# Antibody variants against a RinA family phage regulator

The target was a RinA family phage transcriptional regulator from Lactobacillales.

Target sequence: MADNIDHLLTDYFTGKLDVDIKMRKLELSYHSNDDENIGGGRMQNNVVRGAEITMQKLDDDYMLMRLTYIKEVIGMMFDTQTETVQKIIQERYGRKKSWLAVSMIVHIDERSARERRDEFKALIKSPLEAV

Starting antibody Fv, numbered sequentially along each chain: VH: QVQLVQSGAEVKKPGSSVKVSCKASGYTFTNYYVSWVRQAPGQGLEYLGIILPIFGIVNYNEKFKGRVTITADKSTSTAYMELSSLRSEDTAVYYCAREEFAALAPPEESNVWGQGTMVTVSS VL: DVVMTQSPLSLPVTLGQPASISCRSSQSLRKFGEDDQLYWFQQRPGQSPRRLIYKVSNRDSGVPDRFSGSGSGTDFTLKISRVEAEDVGVYYCMQSVMRGGTFGQGTKLEIK

In silico complex, binder last:
Amino acid sequence: MADNIDHLLTDYFTGKLDVDIKMRKLELSYHSNDDENIGGGRMQNNVVRGAEITMQKLDDDYMLMRLTYIKEVIGMMFDTQTETVQKIIQERYGRKKSWLAVSMIVHIDERSARERRDEFKALIKSPLEAV
Amino acid sequence: QVQLVQSGAEVKKPGSSVKVSCKASGYTFTNYYVSWVRQAPGQGLEYLGIILPIFGIVNYNEKFKGRVTITADKSTSTAYMELSSLRSEDTAVYYCAREEFAALAPPEESNVWGQGTMVTVSS
Amino acid sequence: DVVMTQSPLSLPVTLGQPASISCRSSQSLRKFGEDDQLYWFQQRPGQSPRRLIYKVSNRDSGVPDRFSGSGSGTDFTLKISRVEAEDVGVYYCMQSVMRGGTFGQGTKLEIK
Repeated sequence: MADNIDHLLTDYFTGKLDVDIKMRKLELSYHSNDDENIGGGRMQNNVVRGAEITMQKLDDDYMLMRLTYIKEVIGMMFDTQTETVQKIIQERYGRKKSWLAVSMIVHIDERSARERRDEFKALIKSPLEAV
Repeated sequence: QVQLVQSGAEVKKPGSSVKVSCKASGYTFTNYYVSWVRQAPGQGLEYLGIILPIFGIVNYNEKFKGRVTITADKSTSTAYMELSSLRSEDTAVYYCAREEFAALAPPEESNVWGQGTMVTVSS
Repeated sequence: DVVMTQSPLSLPVTLGQPASISCRSSQSLRKFGEDDQLYWFQQRPGQSPRRLIYKVSNRDSGVPDRFSGSGSGTDFTLKISRVEAEDVGVYYCMQSVMRGGTFGQGTKLEIK
């Protein structure tokens, strides 16, 4: 049964976490642009300036900070792993392969592949719970 | 004013260790990576490793694995790089640098370098 | 390990002329859902390095628009449209697919 760490890993390796980060940035831009509509001016420059204006606001946003920390923790810890463990995690979470398929790709039996995945989850559990 | 200020030059004997400090000021230390880069005289840039200070997670250049230790002290906003078993080819200027988190700061303003620390290893 | 190869290693240029520096990686620098993880640095004589370009083509603050980056996958280029005297120095590409990185050998740009 998937737990919260499995959900976060899936979001990271499928690209959903990056989409969530981009969506949050866009939401913050629109709130900033709404505030600038006072006075009845034209809207033609808002798109160009939105990202620049909202960078300080992005630094203060709790949800964006949390998503960013999750991304960086998983990314940093993943980057310290062996090529074999990296491949196990990518195939299992990014491409949603069965354990049989993962074992065939990395040439390690299913039980051993699952154990290495579990060790990776254990490494990231504490930092991820702090956010 | 964002600054990274490094400890002073060092002269070391082969087989000893050196620990270079990098004191950060003018920003939230735990919101950025700190990396370490060295440059031997007349040579190119060589990456040693990078730390995420909030959790102490480090990724090392494989070449230096086992000889380099990178740490951070959040209470003093200071990163450290320690290189052990020094050899003459470790003579170099050692730099720390700030690198951005993806979403927390403007990327175009995030890269900042320390002044460098000359480490000379001579018998 | 990712190997970064620059060419040329020495680049004499006439003032006001364009310059082009090539950087090739032994592996793709693509990260899923992100731009390629390729960076350009400049080191002027006697100074600390400074970053010019992040993620292939984005200029850092204060970098003149005569500097541009391009490329994808394993093949990347830094261009200076019109070389000025202040551009003298050594230029490095760097990959950062896994956090940390690997620099190229450097390209020394000189005015001839």

Nothing here was measured; every structure and every effect on binding is a prediction.

## Light-chain CDR3 and the heavy-chain loops

Step 1 combined heavy-chain T30P and P107S with light-chain R99Y. Honestly, the mutant looked like a large setback for predicted binding. Light-chain Arg99 had formed salt bridges with target Glu72 and Asp79, while the other two positions contributed little contact. Losing that charge was a plausible cause, but the variant could not be placed reliably.

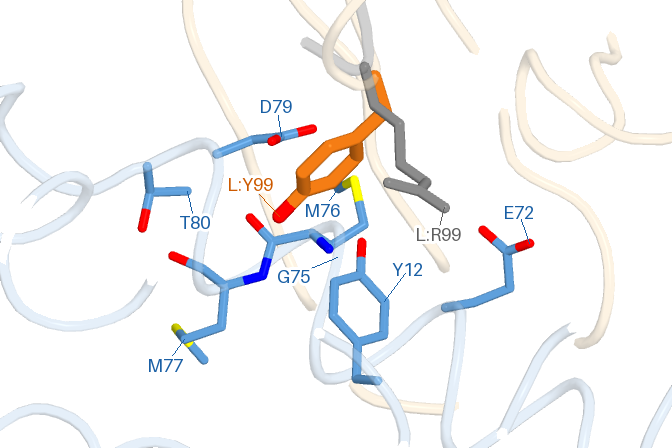
Light-chain R99Y overlaid on the earlier pose, with the old side chain gray, the new one orange, and target residues, including Glu72 and Asp79, blue. Throughout, dashed lines are the polar contacts of just the one model drawn; some don't hold up in repeat predictions, and the text doesn't count them.

Step 2 set heavy-chain A102Y and A105Q plus light-chain R99L against the running best, still the start, which kept a large predicted advantage. Both alanines had only grazed the target, and no dependable pose emerged. Leucine could not replace arginine's salt bridges, though crowding from the larger heavy-chain residues was also possible.

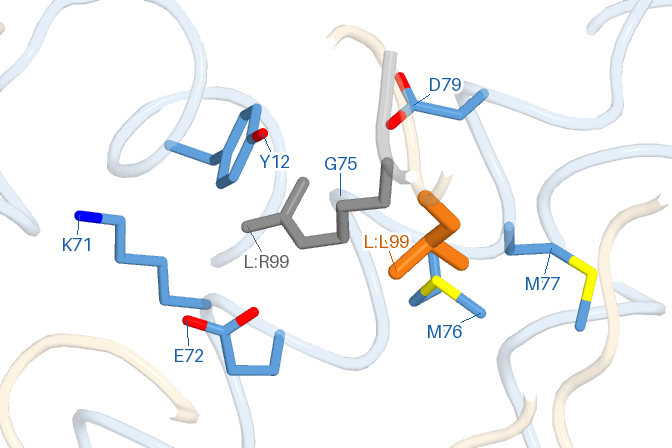
Light-chain R99L overlaid on the earlier pose, near target Glu72, Met76 and Asp79.

In step 3, our model suggested that heavy-chain F101L with light-chain M98K enhanced recognition, and both swaps were carried forward. Leucine lay against target Thr68, Tyr69 and Glu72 as phenylalanine had, and lysine took over methionine's packing against target Asp79. A positive charge might suit that acidic neighbor, but no salt bridge appeared, and the contacts did not clearly explain the gain.

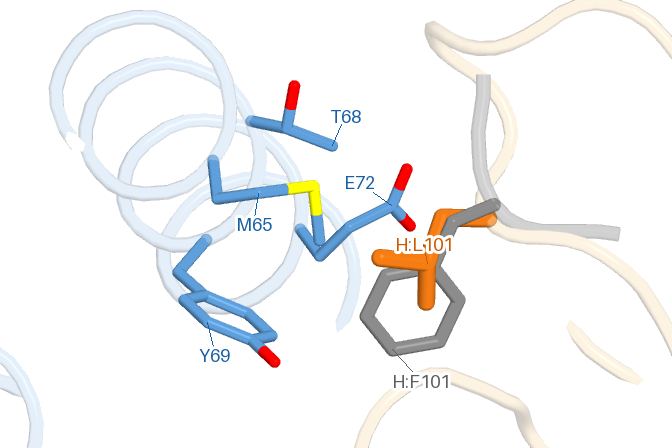
Heavy-chain F101L beside target Thr68, Tyr69 and Glu72.

With heavy-chain L104F alone, in step 4, engagement was predicted to be enhanced, and this variant became the running best. Leucine had touched target Met55, Leu64 and Met65; phenylalanine reached target Lys25, Thr54, Met55, Leu58 and Thr68. The ring probably covered this largely nonpolar patch better. Heavy-chain Thr28 and Thr30 also gained hydrogen bonds to target Asp59 and Tyr69, respectively.

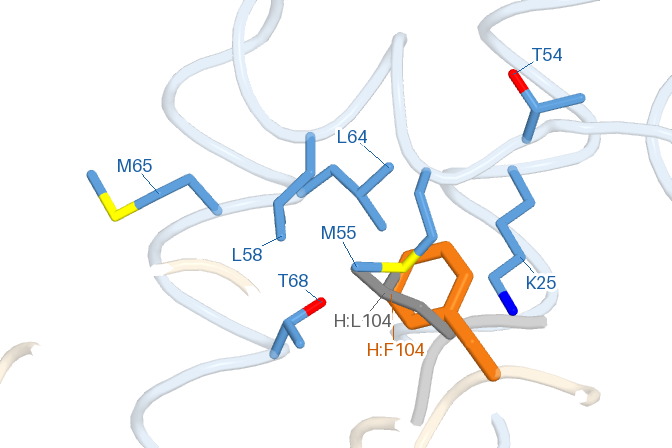
Heavy-chain L104F among target Lys25, Met55, Leu58 and Thr68.

## Around target Glu72 and Tyr69

Step 5 paired heavy-chain Y33I with light-chain K98N, and frankly, predicted binding looked far worse. Heavy-chain Tyr33 had hydrogen-bonded to target Glu72 and packed against it and Met76, while light-chain Lys98 had rested on target Asp79. Isoleucine offered neither ring nor hydroxyl, a likely cost, although the new contacts were too uncertain to read.

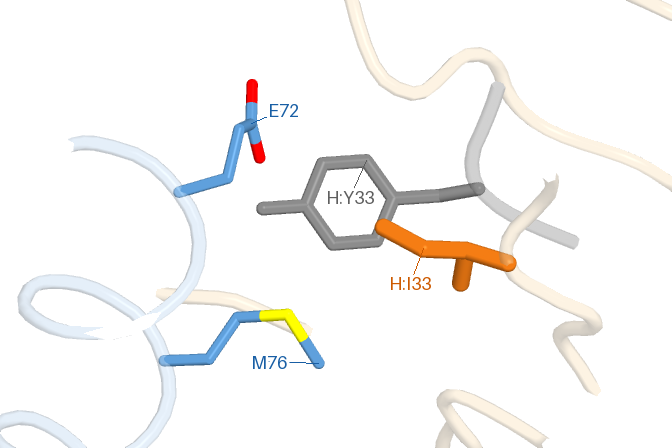
Heavy-chain Y33I beside target Glu72 and Met76.

Step 6 pitted heavy-chain T28H and A103D plus light-chain G33K against the running best, and the prediction strongly favored the running best. Heavy-chain Ala103 had packed against target Ile21 and made backbone hydrogen bonds to target Lys25 and Glu72. Aspartate kept none of these, perhaps repelled by that glutamate. Histidine lost threonine's bond to target Asp59, and light-chain position 33 stayed peripheral.

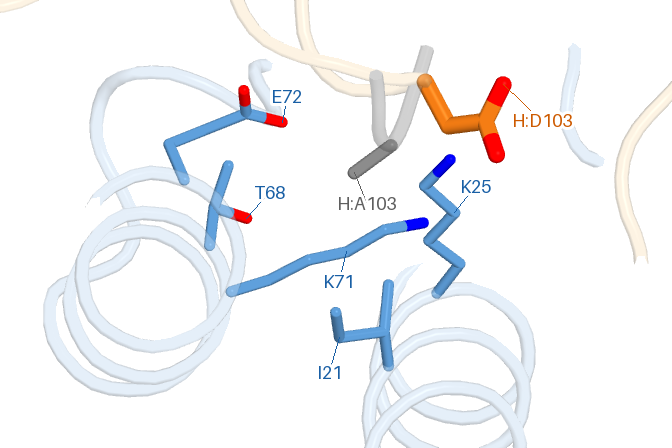
Heavy-chain A103D near target Ile21, Lys25 and Glu72.

For step 7, the model suggested that heavy-chain N59Y and A103R severely hindered recognition. The asparagine had only skirted target Met76, Asp79 and Thr80, and the variant had no trustworthy placement. With both charges faring badly at heavy-chain position 103, size may have mattered there, though neither swap was tested alone.

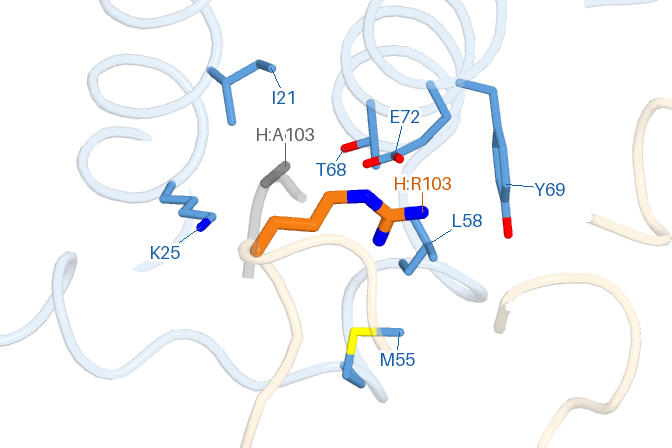
Heavy-chain A103R overlaid on the earlier pose, near target Ile21, Lys25 and Glu72.

When the binder took on heavy-chain T28Q, T30E and I54P in step 8, its predicted engagement was impaired. The latter two positions kept their contacts with target Tyr69, but heavy-chain Gln28 and Asn31 made no hydrogen bonds to target Asp59, where there had been bonds before. Loosening that edge may have contributed.

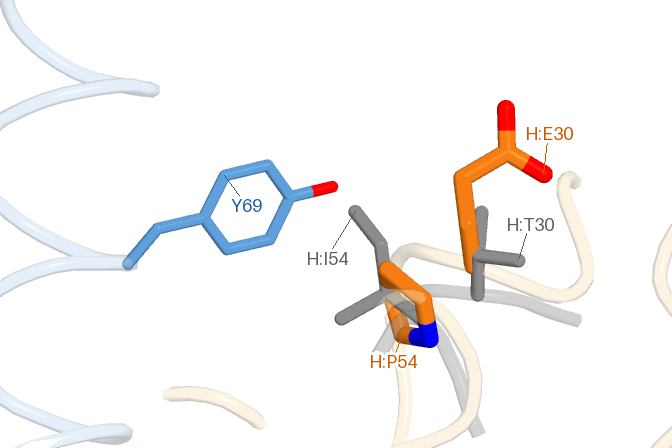
Heavy-chain T30E and I54P beside target Tyr69.

## Heavy-chain CDR2 and its neighbors

Step 9 introduced heavy-chain N31Q, I57Y and L101H. Honestly, the computed result looked far worse. Heavy-chain Ile57 had nestled among target Val73, Met76, Met77 and Pro127, where tyrosine may have been too bulky. The other swaps both altered residues contacting target Tyr69, and without a credible pose the cause remained open.

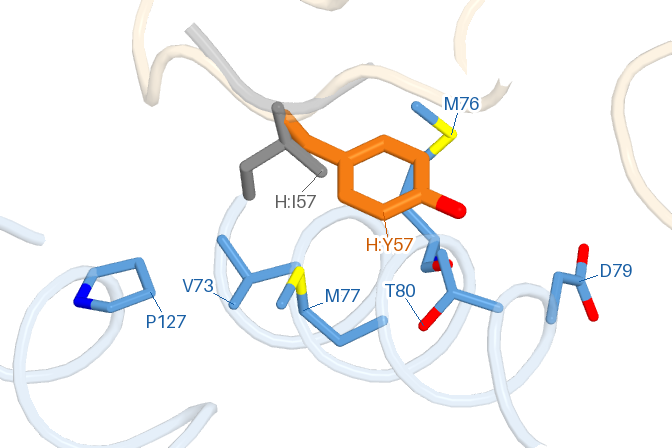
Heavy-chain I57Y overlaid on the earlier pose, near target Val73, Met76, Met77 and Pro127.

In step 10, heavy-chain L52Y, F55M and L101F lost to the running best by a wide predicted margin. Position 52 traded target Glu72 for Met76, and methionine kept target Val73 and gained Pro127 but gave up Tyr69, Ala130 and Val131. Heavy-chain position 101 kept its partners. Two new rings may have displaced CDR1, which lost hydrogen bonds.

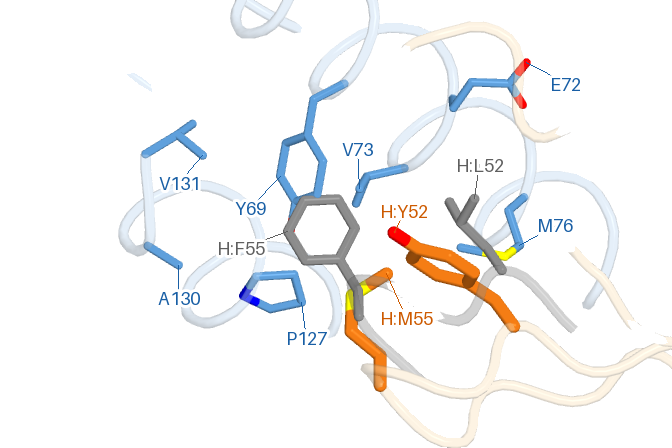
Heavy-chain F55M and L52Y near target Tyr69, Glu72, Val73 and Met76.

Our model suggested that heavy-chain Y32M, L52I and F55W, in step 11, greatly hindered recognition. Tryptophan hydrogen-bonded to target Tyr69 and spread onto Met76 and Met77, but the pose shifted. Methionine lost tyrosine's contact with target Met55, and position 52 again moved from target Glu72 to Met76. The larger ring's local gains may have come at the expense of overall fit.

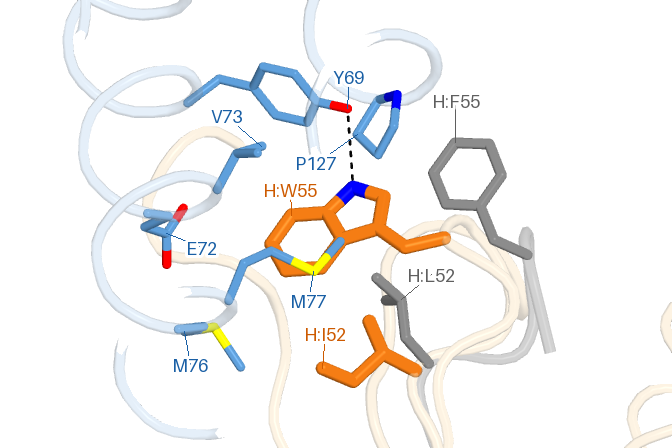
Heavy-chain F55W and L52I near target Tyr69, Val73 and Met76, with the old binder overlaid on the new pose.

## The CDR1 and CDR3 loops of both chains

With heavy-chain L52V and light-chain F32V and R99E, in step 12, engagement was expected to be badly impaired. The original residues had packed against target Glu72, Phe13 and Met76, respectively; their replacements could not be confidently located. Glutamate near target Asp79 was probably unfavorable, and both valines offered less packing surface.

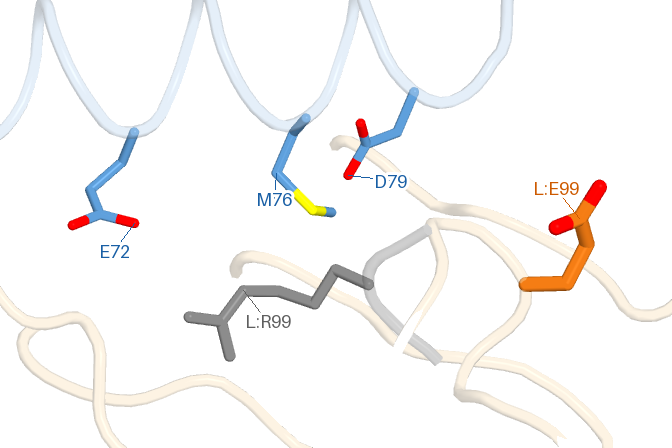
Light-chain R99E overlaid on the earlier pose, near target Glu72, Met76 and Asp79.

Step 13 made heavy-chain Y33R and A102Y, and frankly, the prediction looked like a step backward. Arginine formed a salt bridge with target Glu72 but lost the old ring's packing there and on Met76. The new tyrosine kept alanine's backbone bond and added contact with target Lys71. Charge pairing apparently did not compensate for the missing ring and lost bonds to target Asp59.

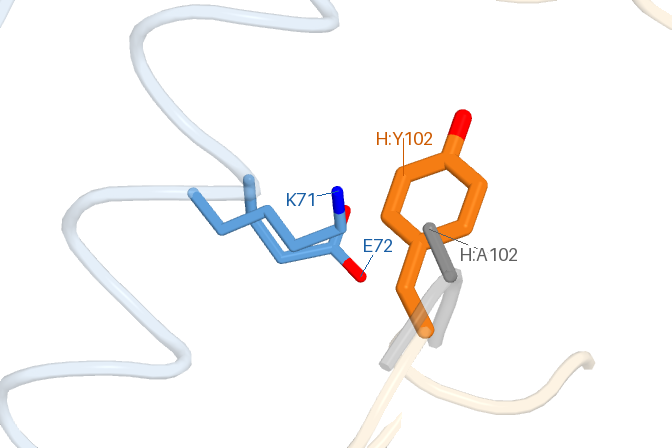
Heavy-chain A102Y beside target Lys71 and Glu72.

Step 14 compared heavy-chain T30N and F104G with the running best, which held the predicted advantage. Glycine merely brushed target Leu58, leaving the ring's patch uncovered, and asparagine lost the backbone bond to target Tyr69. This fitted a need for bulk at heavy-chain position 104, without isolating it.

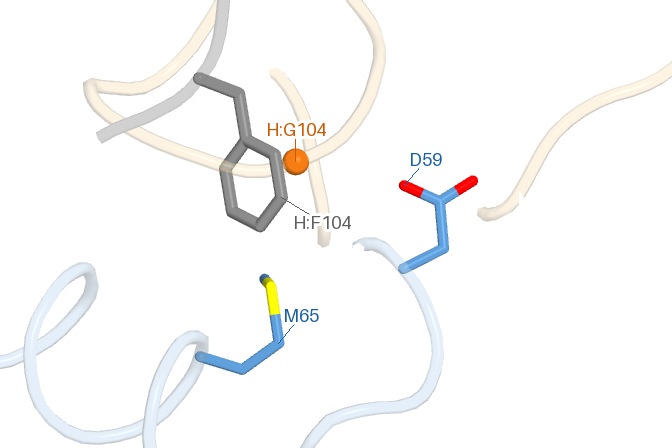
Heavy-chain F104G near target Asp59 and Met65, with the old binder overlaid on the new pose.

In step 15, the model suggested that heavy-chain Y33V and F104V hindered recognition. Heavy-chain Val33 scarcely reached target Glu72, losing the hydrogen bond, and heavy-chain Val104 retained only target Met55 and Leu58. Valine was nonpolar but probably too short to stand in for the rings.

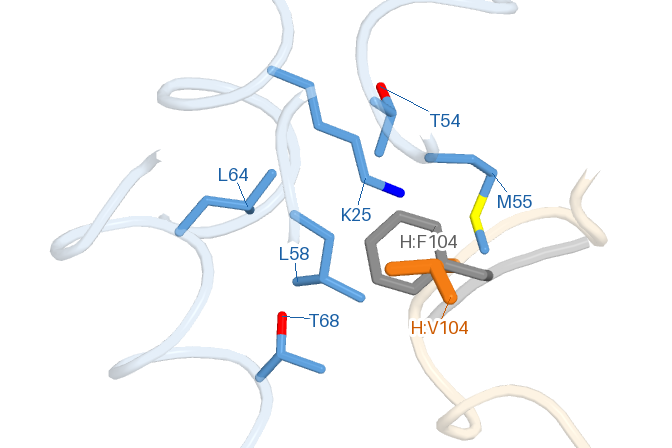
Heavy-chain F104V among target Lys25, Met55, Leu58 and Thr68.

Once the binder took on light-chain K31I alone, in step 16, its modelled engagement was impaired. Lysine had formed a salt bridge with target Asp79, whereas isoleucine found no lasting partner. The lost charge pair was the simplest explanation, though heavy-chain backbone bonds to target Tyr69 and Glu72 also disappeared.

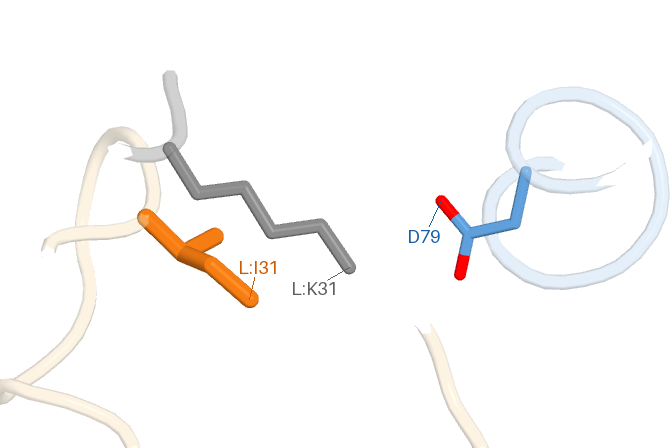
Light-chain K31I beside target Asp79.

## Near the target's C-terminus

Step 17 combined heavy-chain F55V and E109S with light-chain G100P. Honestly, this mutant looked like an improvement in predicted binding, and all three swaps were kept. Phenylalanine had packed against target Tyr69, Val73, Ala130 and Val131; valine made only glancing contact, and the other two positions had no steady partners before or after. Heavy-chain Leu52 and Asn59 gained contacts with target Met76, while bonds to target Asp59 were lost. A smaller residue may have let CDR2 settle, or the other swaps may have reshaped their loops; the contacts could not decide.

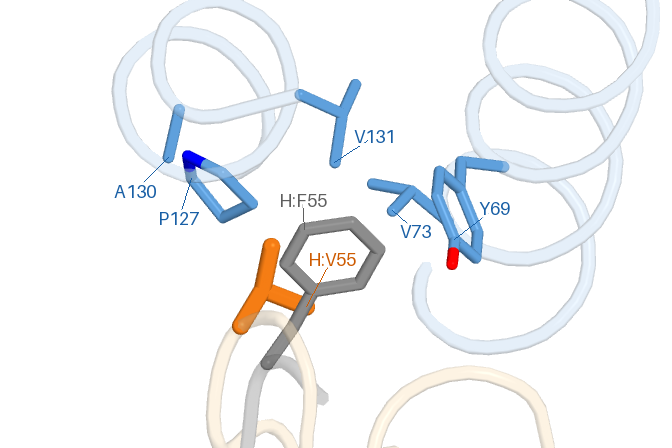
Heavy-chain F55V near target Val73, Pro127, Ala130 and Val131.

## The interface as a whole

The step 17 variant was the overall best, predicted to bind far better than the start, with a confidently modelled interface. It carried heavy-chain F55V, F101L, L104F and E109S, and light-chain M98K and G100P.

Its sequence: VH: QVQLVQSGAEVKKPGSSVKVSCKASGYTFTNYYVSWVRQAPGQGLEYLGIILPIVGIVNYNEKFKGRVTITADKSTSTAYMELSSLRSEDTAVYYCAREELAAFAPPESSNVWGQGTMVTVSS VL: DVVMTQSPLSLPVTLGQPASISCRSSQSLRKFGEDDQLYWFQQRPGQSPRRLIYKVSNRDSGVPDRFSGSGSGTDFTLKISRVEAEDVGVYYCMQSVKRPGTFGQGTKLEIK

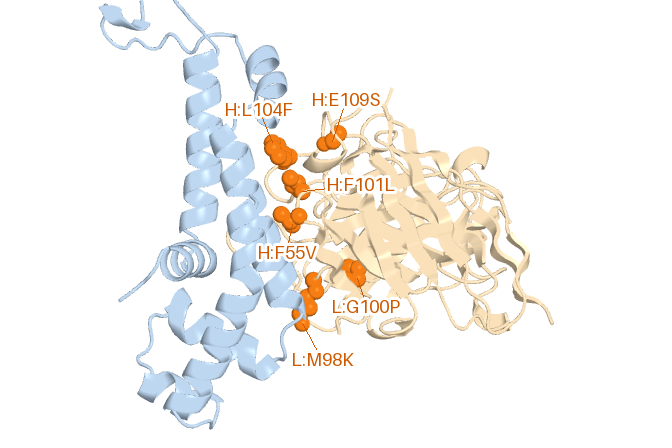
The final complex, with the target pale blue, the binder pale orange, and side chains that differ from the start as orange spheres.

The predictions favored nonpolar packing around hydrogen bonds to target Tyr69 and Glu72. On the heavy chain, that meant a ring with a hydroxyl at Tyr33, a polar Asn31, aliphatic residues at 52, 57 and 101, and a small Ala103 whose backbone could approach target Lys25. The best-supported gain was a large aromatic at heavy-chain 104, finally resting on target Leu58, Leu64 and Met65. On the light chain, they favored basic residues at 31 and 99 near target Asp79, although neither showed a salt bridge in the final model, where light-chain Glu34 paired with target Lys71.

They disfavored variants that removed those positive charges, replaced heavy-chain Tyr33, shrank heavy-chain Phe104 or put a larger, charged residue at heavy-chain 103. Most of these lessons rested on combined swaps, and at heavy-chain 55, more contact did not mean better predicted binding.